The binder covers a surface of the target made of strands bearing several aromatic side chains, together with neighbouring loops and a helical stretch. The target is an alcohol dehydrogenase-like N-terminal domain-containing protein from sordariomyceta, possibly just one domain of it.

Target sequence: MSTQRNHDGLVLVGARVPYEVRKFPTVSPTGDEIRVNVKWTASTPLDLHQADGGLLVEYPMRTGSTGAGIVVEVGPDVKHFKIGDRVFGFAHQKPEWKTHQEYATAPEWVFGKVR

Starting design, a 94-residue minibinder with three helices: GLDELLEFLEKQAEDYDEKMQKLSENEGPYTDEDLAQIVQAGGLLFDMQAIIKEMRKRAREQGLSDEKREKLFDELERQNQERMRKFFNLVFNQ

Computed backbone of the complex, before any changes:
Amino acid sequence: MSTQRNHDGLVLVGARVPYEVRKFPTVSPTGDEIRVNVKWTASTPLDLHQADGGLLVEYPMRTGSTGAGIVVEVGPDVKHFKIGDRVFGFAHQKPEWKTHQEYATAPEWVFGKVR
Amino acid sequence: GLDELLEFLEKQAEDYDEKMQKLSENEGPYTDEDLAQIVQAGGLLFDMQAIIKEMRKRAREQGLSDEKREKLFDELERQNQERMRKFFNLVFNQ
């Protein structure tokens, strides 16, 4: 608790309300997880429908299903990535995996190295 | 309704196919601007998968699931799985 880091992320809190920027814990990767500093993320027509409350929503929710960025930390069981790698991933299943935030942390199998 | 979701899916597929055609001509290494395009294409791809799942769910909830409609959903899913395979082969340096 004495050294918890936080980062900004977008949250949808209800239909037709502006996105909120909230602070979230920057979790340390464990096991086979990597932490990615997200540099690029998608803004898609589905994101707009989620903000309007019409489709695939479960408020409150973090958003962003795809992203690209730089690996900044690796867990002890990571086999395929190192700090500094450029990566792309589909990071959607858990809030900490989402890509509309400064740091996404997810298992390495979510990501691939970008050509 | 289901018709509206199908129209939405078809629009996303057209946008995705156009982006992927342009990306297929890019031999890399990818620039930051290329990464932005790749991320947008990937977002559309993931959205299409989510939309197909929602369509199947709504059809079942509305009592509209029959053999013809389930075959349509299976075909849409097959098409999107093929898009996923091609996307990953193109984008990832493995």

All structures and outcomes here are computed rather than measured, with each substitution's effect judged from a prediction of the interface. Each mutant is made from the best design so far and compared with it.

## Tyr30→Phe

What is your call on Tyr30→Phe: keep, cut or indifferent? Keep; predicted binding improves. This binder loop residue retains its backbone hydrogen bonds to target Arg86 and Arg115, but loses a side-chain hydrogen bond to Arg115 and contact with Val114. Elsewhere, binder Met84 meets target Phe90. These contacts do not clearly explain the gain.

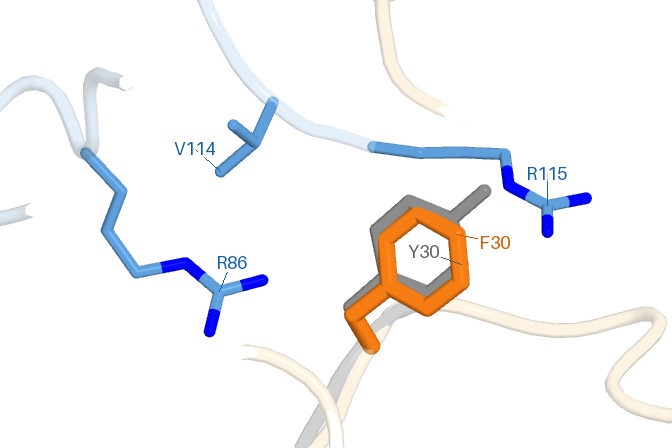
Tyr30→Phe, with the old side chain in gray, the new one in orange, and target Arg86, Val114 and Arg115 in blue. Only one of the repeated predictions is pictured each time, with dashes for its possible hydrogen bonds; the text counts only contacts that most of the models share.

## Gly42→Trp

How does binding shift, if at all, with Gly42→Trp? It is predicted to shift sharply downward, so glycine stays. In the binder's second helix, Gly42 just grazes target Thr66, Phe88 and Phe90. With tryptophan, the binder cannot be placed reliably, probably because there is no room for the rings.

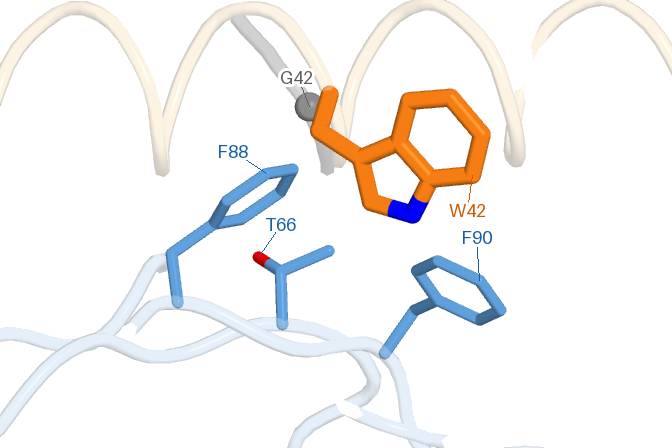
Gly42→Trp with target Thr66, Phe88 and Phe90.

## Phe30→Trp

Does the binder bind better with Phe30→Trp? No, it is predicted to bind worse, and phenylalanine stays. Tryptophan still lies against target Arg115, but this position's backbone hydrogen bonds to Arg86 and Arg115 disappear. The larger side chain may push the binder's loop out of alignment.

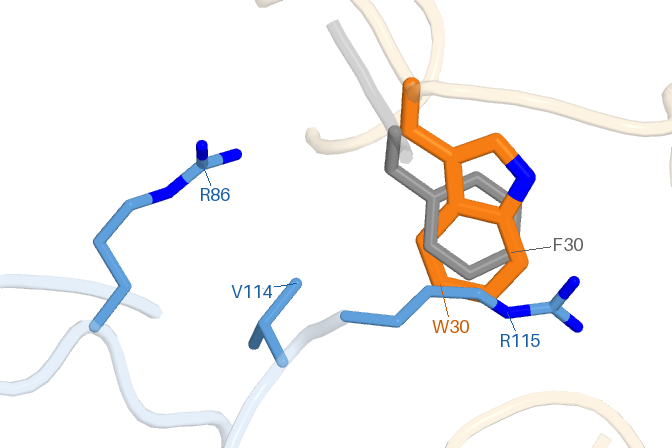
Phe30→Trp with target Arg86, Val114 and Arg115.

## Gln12→Leu

Keep, cut or indifferent: where does Gln12→Leu fall? Keep; modelled binding improves greatly. Both side chains reach from the binder's first helix to target Pro45. Leucine plausibly suits that nonpolar ring better than a polar amide does. Binder Leu5 and Glu54 also gain contacts with target Leu55 and Leu56, respectively.

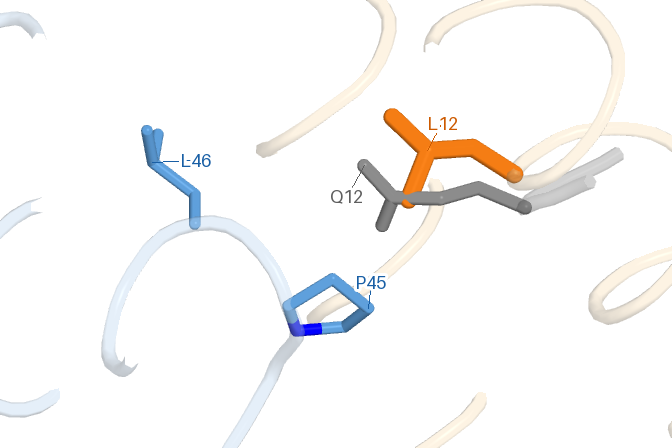
Gln12→Leu with target Pro45 and Leu46.

## Phe87→Trp

Which way, if any, does Phe87→Trp move binding? Far downward in the prediction, so it is dropped. Either residue, on the binder's third helix, rests against target Phe88 and Phe90. With tryptophan, however, binder Val39 leaves target Phe88 and binder Leu35 leaves target Arg86, suggesting that the extra bulk disturbs neighbouring packing.

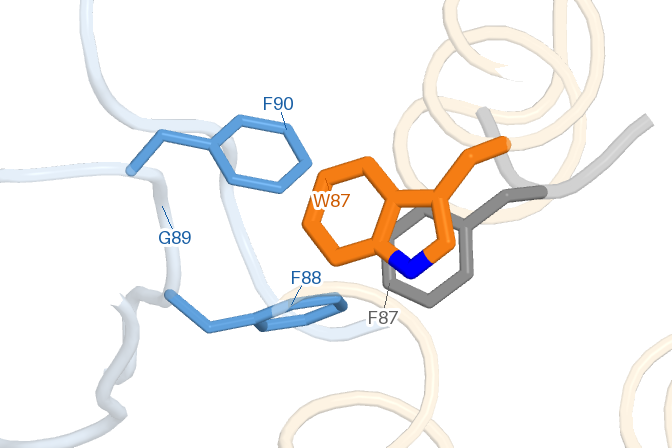
Phe87→Trp with target Phe88, Gly89 and Phe90.

## Ile51→Thr

Is binding better with Ile51→Thr? No, it is computed to be worse, and isoleucine remains. Ile51, on the binder's second helix, touches target Leu55, whereas threonine makes no lasting contact with the target. A smaller, more polar side chain probably covers that leucine poorly.

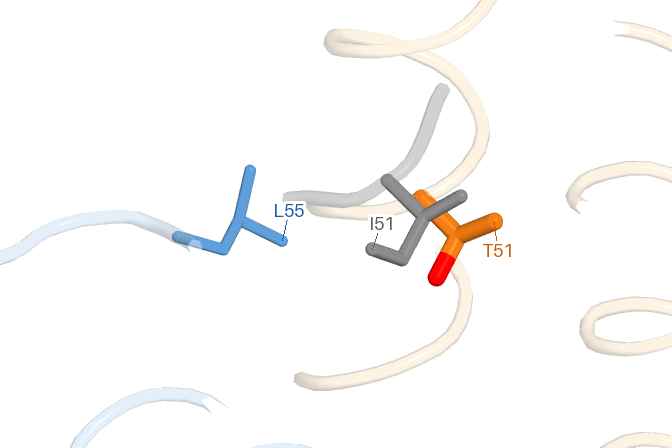
Ile51→Thr with target Leu55.

## Gly28→Tyr

What is your verdict on Gly28→Tyr: keep, cut or indifferent? Indifferent; predicted binding is about flat, and the substitution is not carried forward. The binder's loop glycine only brushes target Arg115, while tyrosine lies against it and forms a hydrogen bond. Binder Asn26 and Leu90 lose their backbone hydrogen bonds to the same arginine, which may cancel the benefit.

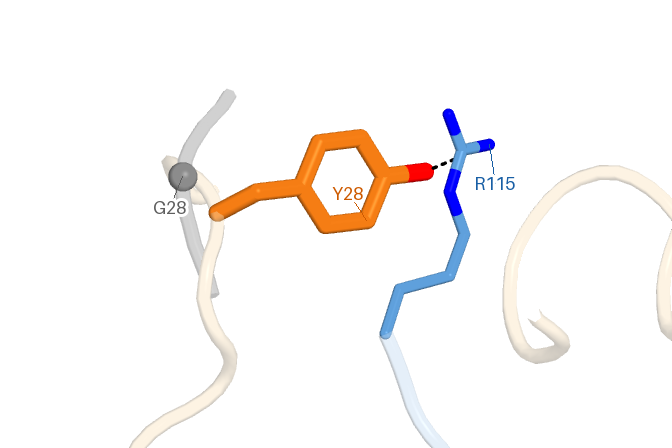
Gly28→Tyr with target Arg115.

## Asp47→Ile

How does binding respond to Asp47→Ile? Predicted binding falls steeply, so aspartate stays. From the binder's second helix, Asp47 hydrogen-bonds to target Thr44 and the backbone of target Leu46. Isoleucine touches target Pro45 and Leu46 but can form neither bond, and nonpolar contact apparently cannot replace them.

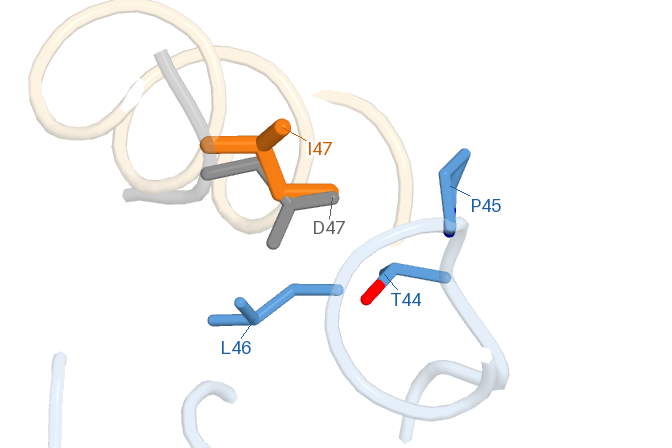
Asp47→Ile with target Thr44, Pro45 and Leu46.

## Phe87→Glu

Does Phe87→Glu improve binding? No, the prediction is far worse, and the mutant is set aside. Where phenylalanine meets both target Phe88 and Phe90, glutamate hardly reaches Phe88. Binder Met84 also loses target Phe90. A charged group is likely a poor match for this aromatic patch.

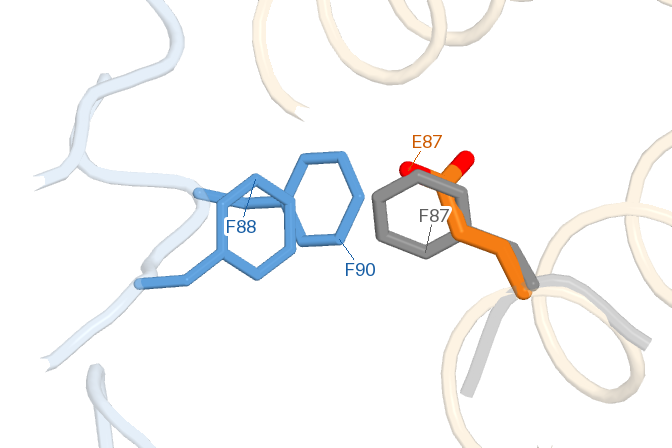
Phe87→Glu with target Phe88 and Phe90.

## Ala50→Phe

Keep, cut or indifferent for Ala50→Phe? Cut; computed binding worsens. On the binder's second helix, alanine only skims target Leu46 and Leu56, while phenylalanine presses against both and against Leu55. Other contacts vanish, including that of binder Leu5 with target Leu55, so the ring may gain its place at the expense of the wider fit.

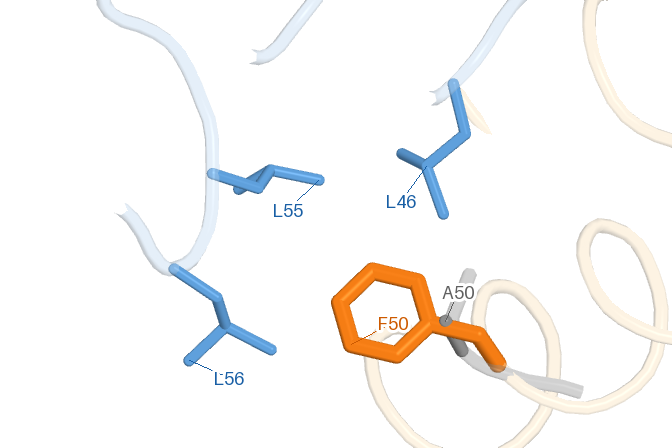
Ala50→Phe with target Leu46, Leu55 and Leu56.

## Leu12→Asp

Does binding shift with Leu12→Asp? It is predicted to shift downward, so leucine is retained. Aspartate makes little of leucine's contact with target Pro45, and binder Phe8 and Leu44 lose that proline too. Together with leucine's advantage over glutamine, this suggests a preference for a nonpolar side chain here.

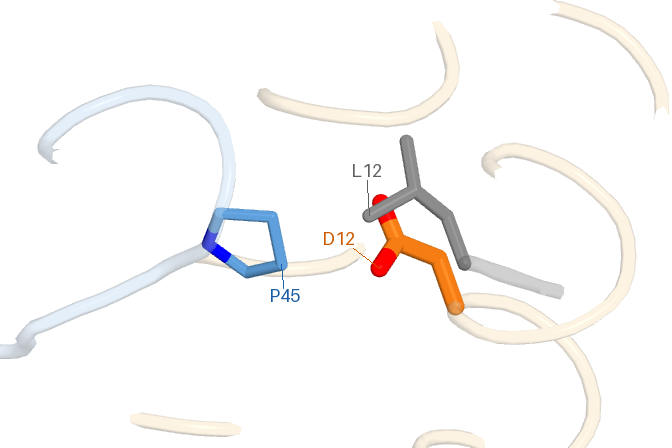
Leu12→Asp with target Pro45.

## Leu5→Arg

Does the binder hold the target better with Leu5→Arg? No, modelled binding is worse, and leucine stays. Leu5, in the binder's first helix, sits against target Leu55, whereas arginine only grazes target His49 and Leu55. The likely cost is the loss of hydrophobic packing between the leucines.

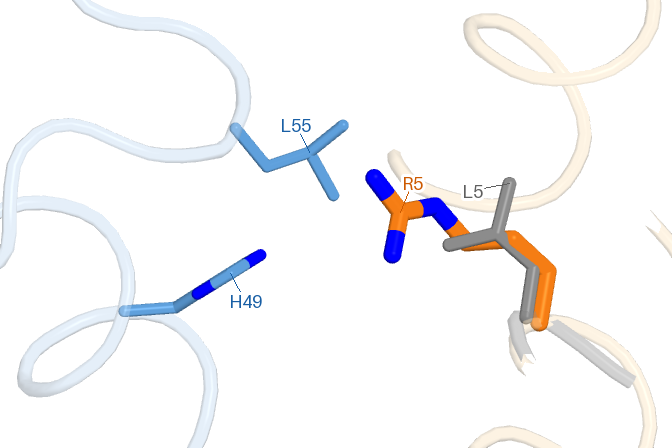
Leu5→Arg with target His49 and Leu55.

## Val91→Glu

How would you call Val91→Glu: keep, cut or indifferent? Cut; predicted binding worsens greatly. This residue in the binder's third helix exchanges a backbone hydrogen bond with target Arg115 for contact with target Phe88. Binder Val39 also loses target Trp40 and Phe88. A charge beside the aromatic patch may unsettle its packing.

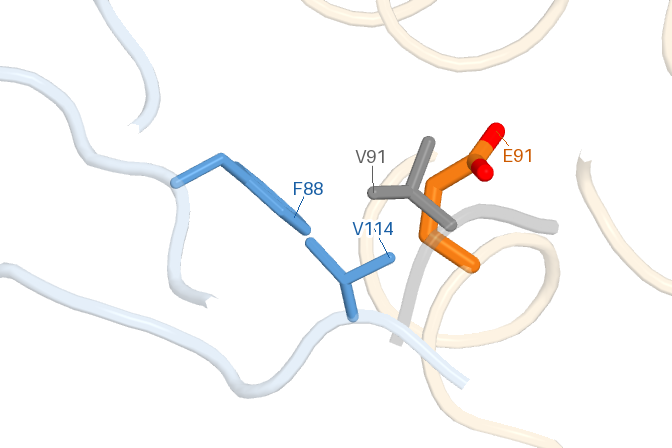
Val91→Glu with target Phe88 and Val114.

## Phe87→Tyr

What shift in binding, if any, comes with Phe87→Tyr? A large predicted drop, so phenylalanine remains. Tyrosine keeps contact with target Phe88 but loses Phe90, and binder Leu90 and Val91 lose their backbone hydrogen bonds to target Arg115. Taken with tryptophan and glutamate, this points to a site that tolerates neither added bulk nor polarity.

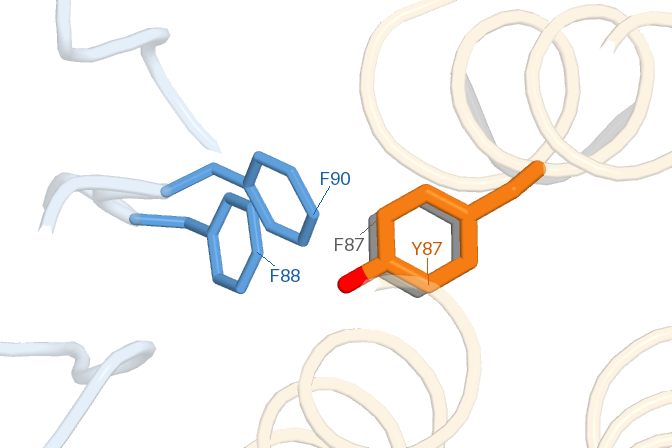
Phe87→Tyr with target Phe88 and Phe90.

## Gly42→Ala

Is binding stronger with Gly42→Ala? No, it is expected to be far weaker, and glycine stays. Alanine makes fuller contact than glycine with target Thr66, Phe88 and Phe90, yet binder Leu90 and Val91 lose their backbone hydrogen bonds to target Arg115. As with tryptophan, crowding is plausible: even a methyl group may prevent the helix from settling.

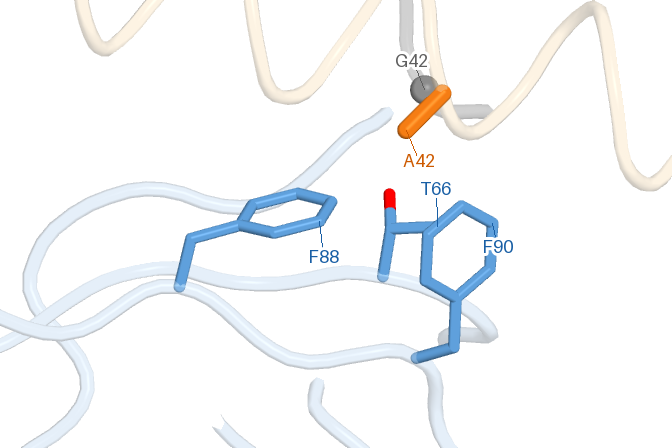
Gly42→Ala with target Thr66, Phe88 and Phe90.

## Val39→His

Is Val39→His one to keep, to cut, or neither? Cut; predicted binding is far worse. Val39, on the binder's second helix, nestles among target Trp40, Thr41, Gly67, Ala68 and Phe88, with a backbone hydrogen bond to Thr66. The mutant has no dependable modelled placement, perhaps because histidine is too large and polar for this hollow.

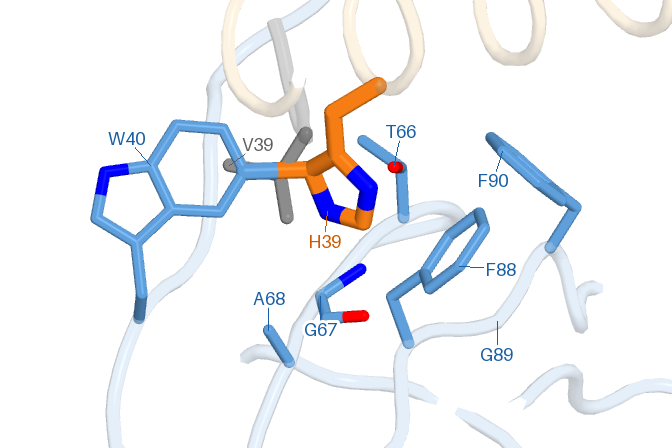
Val39→His with target Trp40, Thr66, Gly67, Ala68, Phe88, Gly89 and Phe90.

## Phe46→Met

How does binding move, if at all, with Phe46→Met? It moves upward in the prediction, and the substitution is kept. On the binder's second helix, methionine preserves phenylalanine's contacts with target Ser65 and His92 and adds Phe90. Its flexible chain may follow this surface better than a rigid ring.

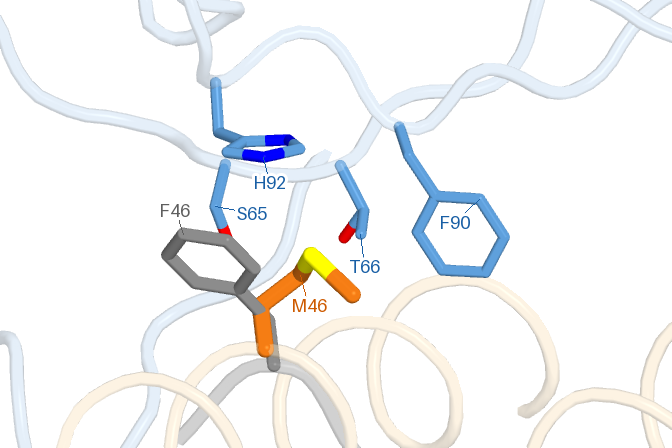
Phe46→Met with target Ser65, Thr66, Phe90 and His92.

## What the target wants

The best design overall combines Gln12→Leu, Tyr30→Phe and Phe46→Met, and is predicted to bind far better than the starting design.

Final sequence: GLDELLEFLEKLAEDYDEKMQKLSENEGPFTDEDLAQIVQAGGLLMDMQAIIKEMRKRAREQGLSDEKREKLFDELERQNQERMRKFFNLVFNQ

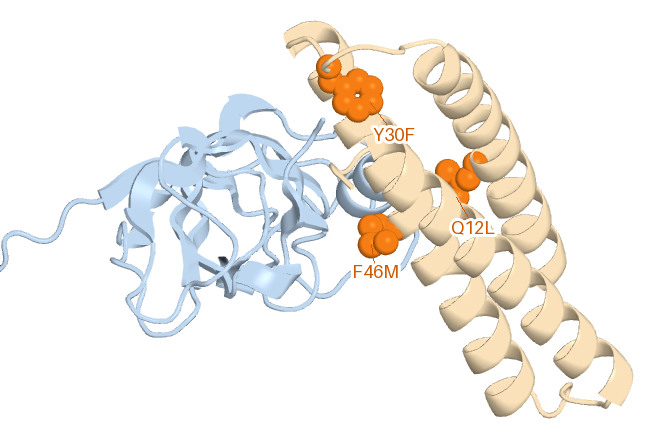
The final complex, with the target in pale blue, the binder in pale orange, and the side chains that differ from the start as orange spheres.

Against the target's strands, around its Trp40, Phe88 and Phe90, the predictions favor a closely fitted nonpolar surface. On the binder, that means compact valine at 39, glycine at 42, flexible methionine at 46 and phenylalanine at 87. Over target Pro45 and Leu55, they favor aliphatic side chains, supplied by binder Leu12, Leu5 and Ile51.

The predictions also favor retaining particular hydrogen bonds. Binder Asp47 provides them to target Thr44 and the backbone of Leu46, while the backbones of binder Phe30 and Val91 engage target Arg115. At binder position 30, phenylalanine does better than either tyrosine or tryptophan.

They argue against the charged residues tried at binder positions 5, 12, 87 and 91, added bulk at 39, 42, 50 and 87, a small polar residue at 51, and a nonpolar replacement at 47. Extra contact at one position is not enough: in these models, a side chain has to suit its own patch of the target while letting the rest of the binder fit.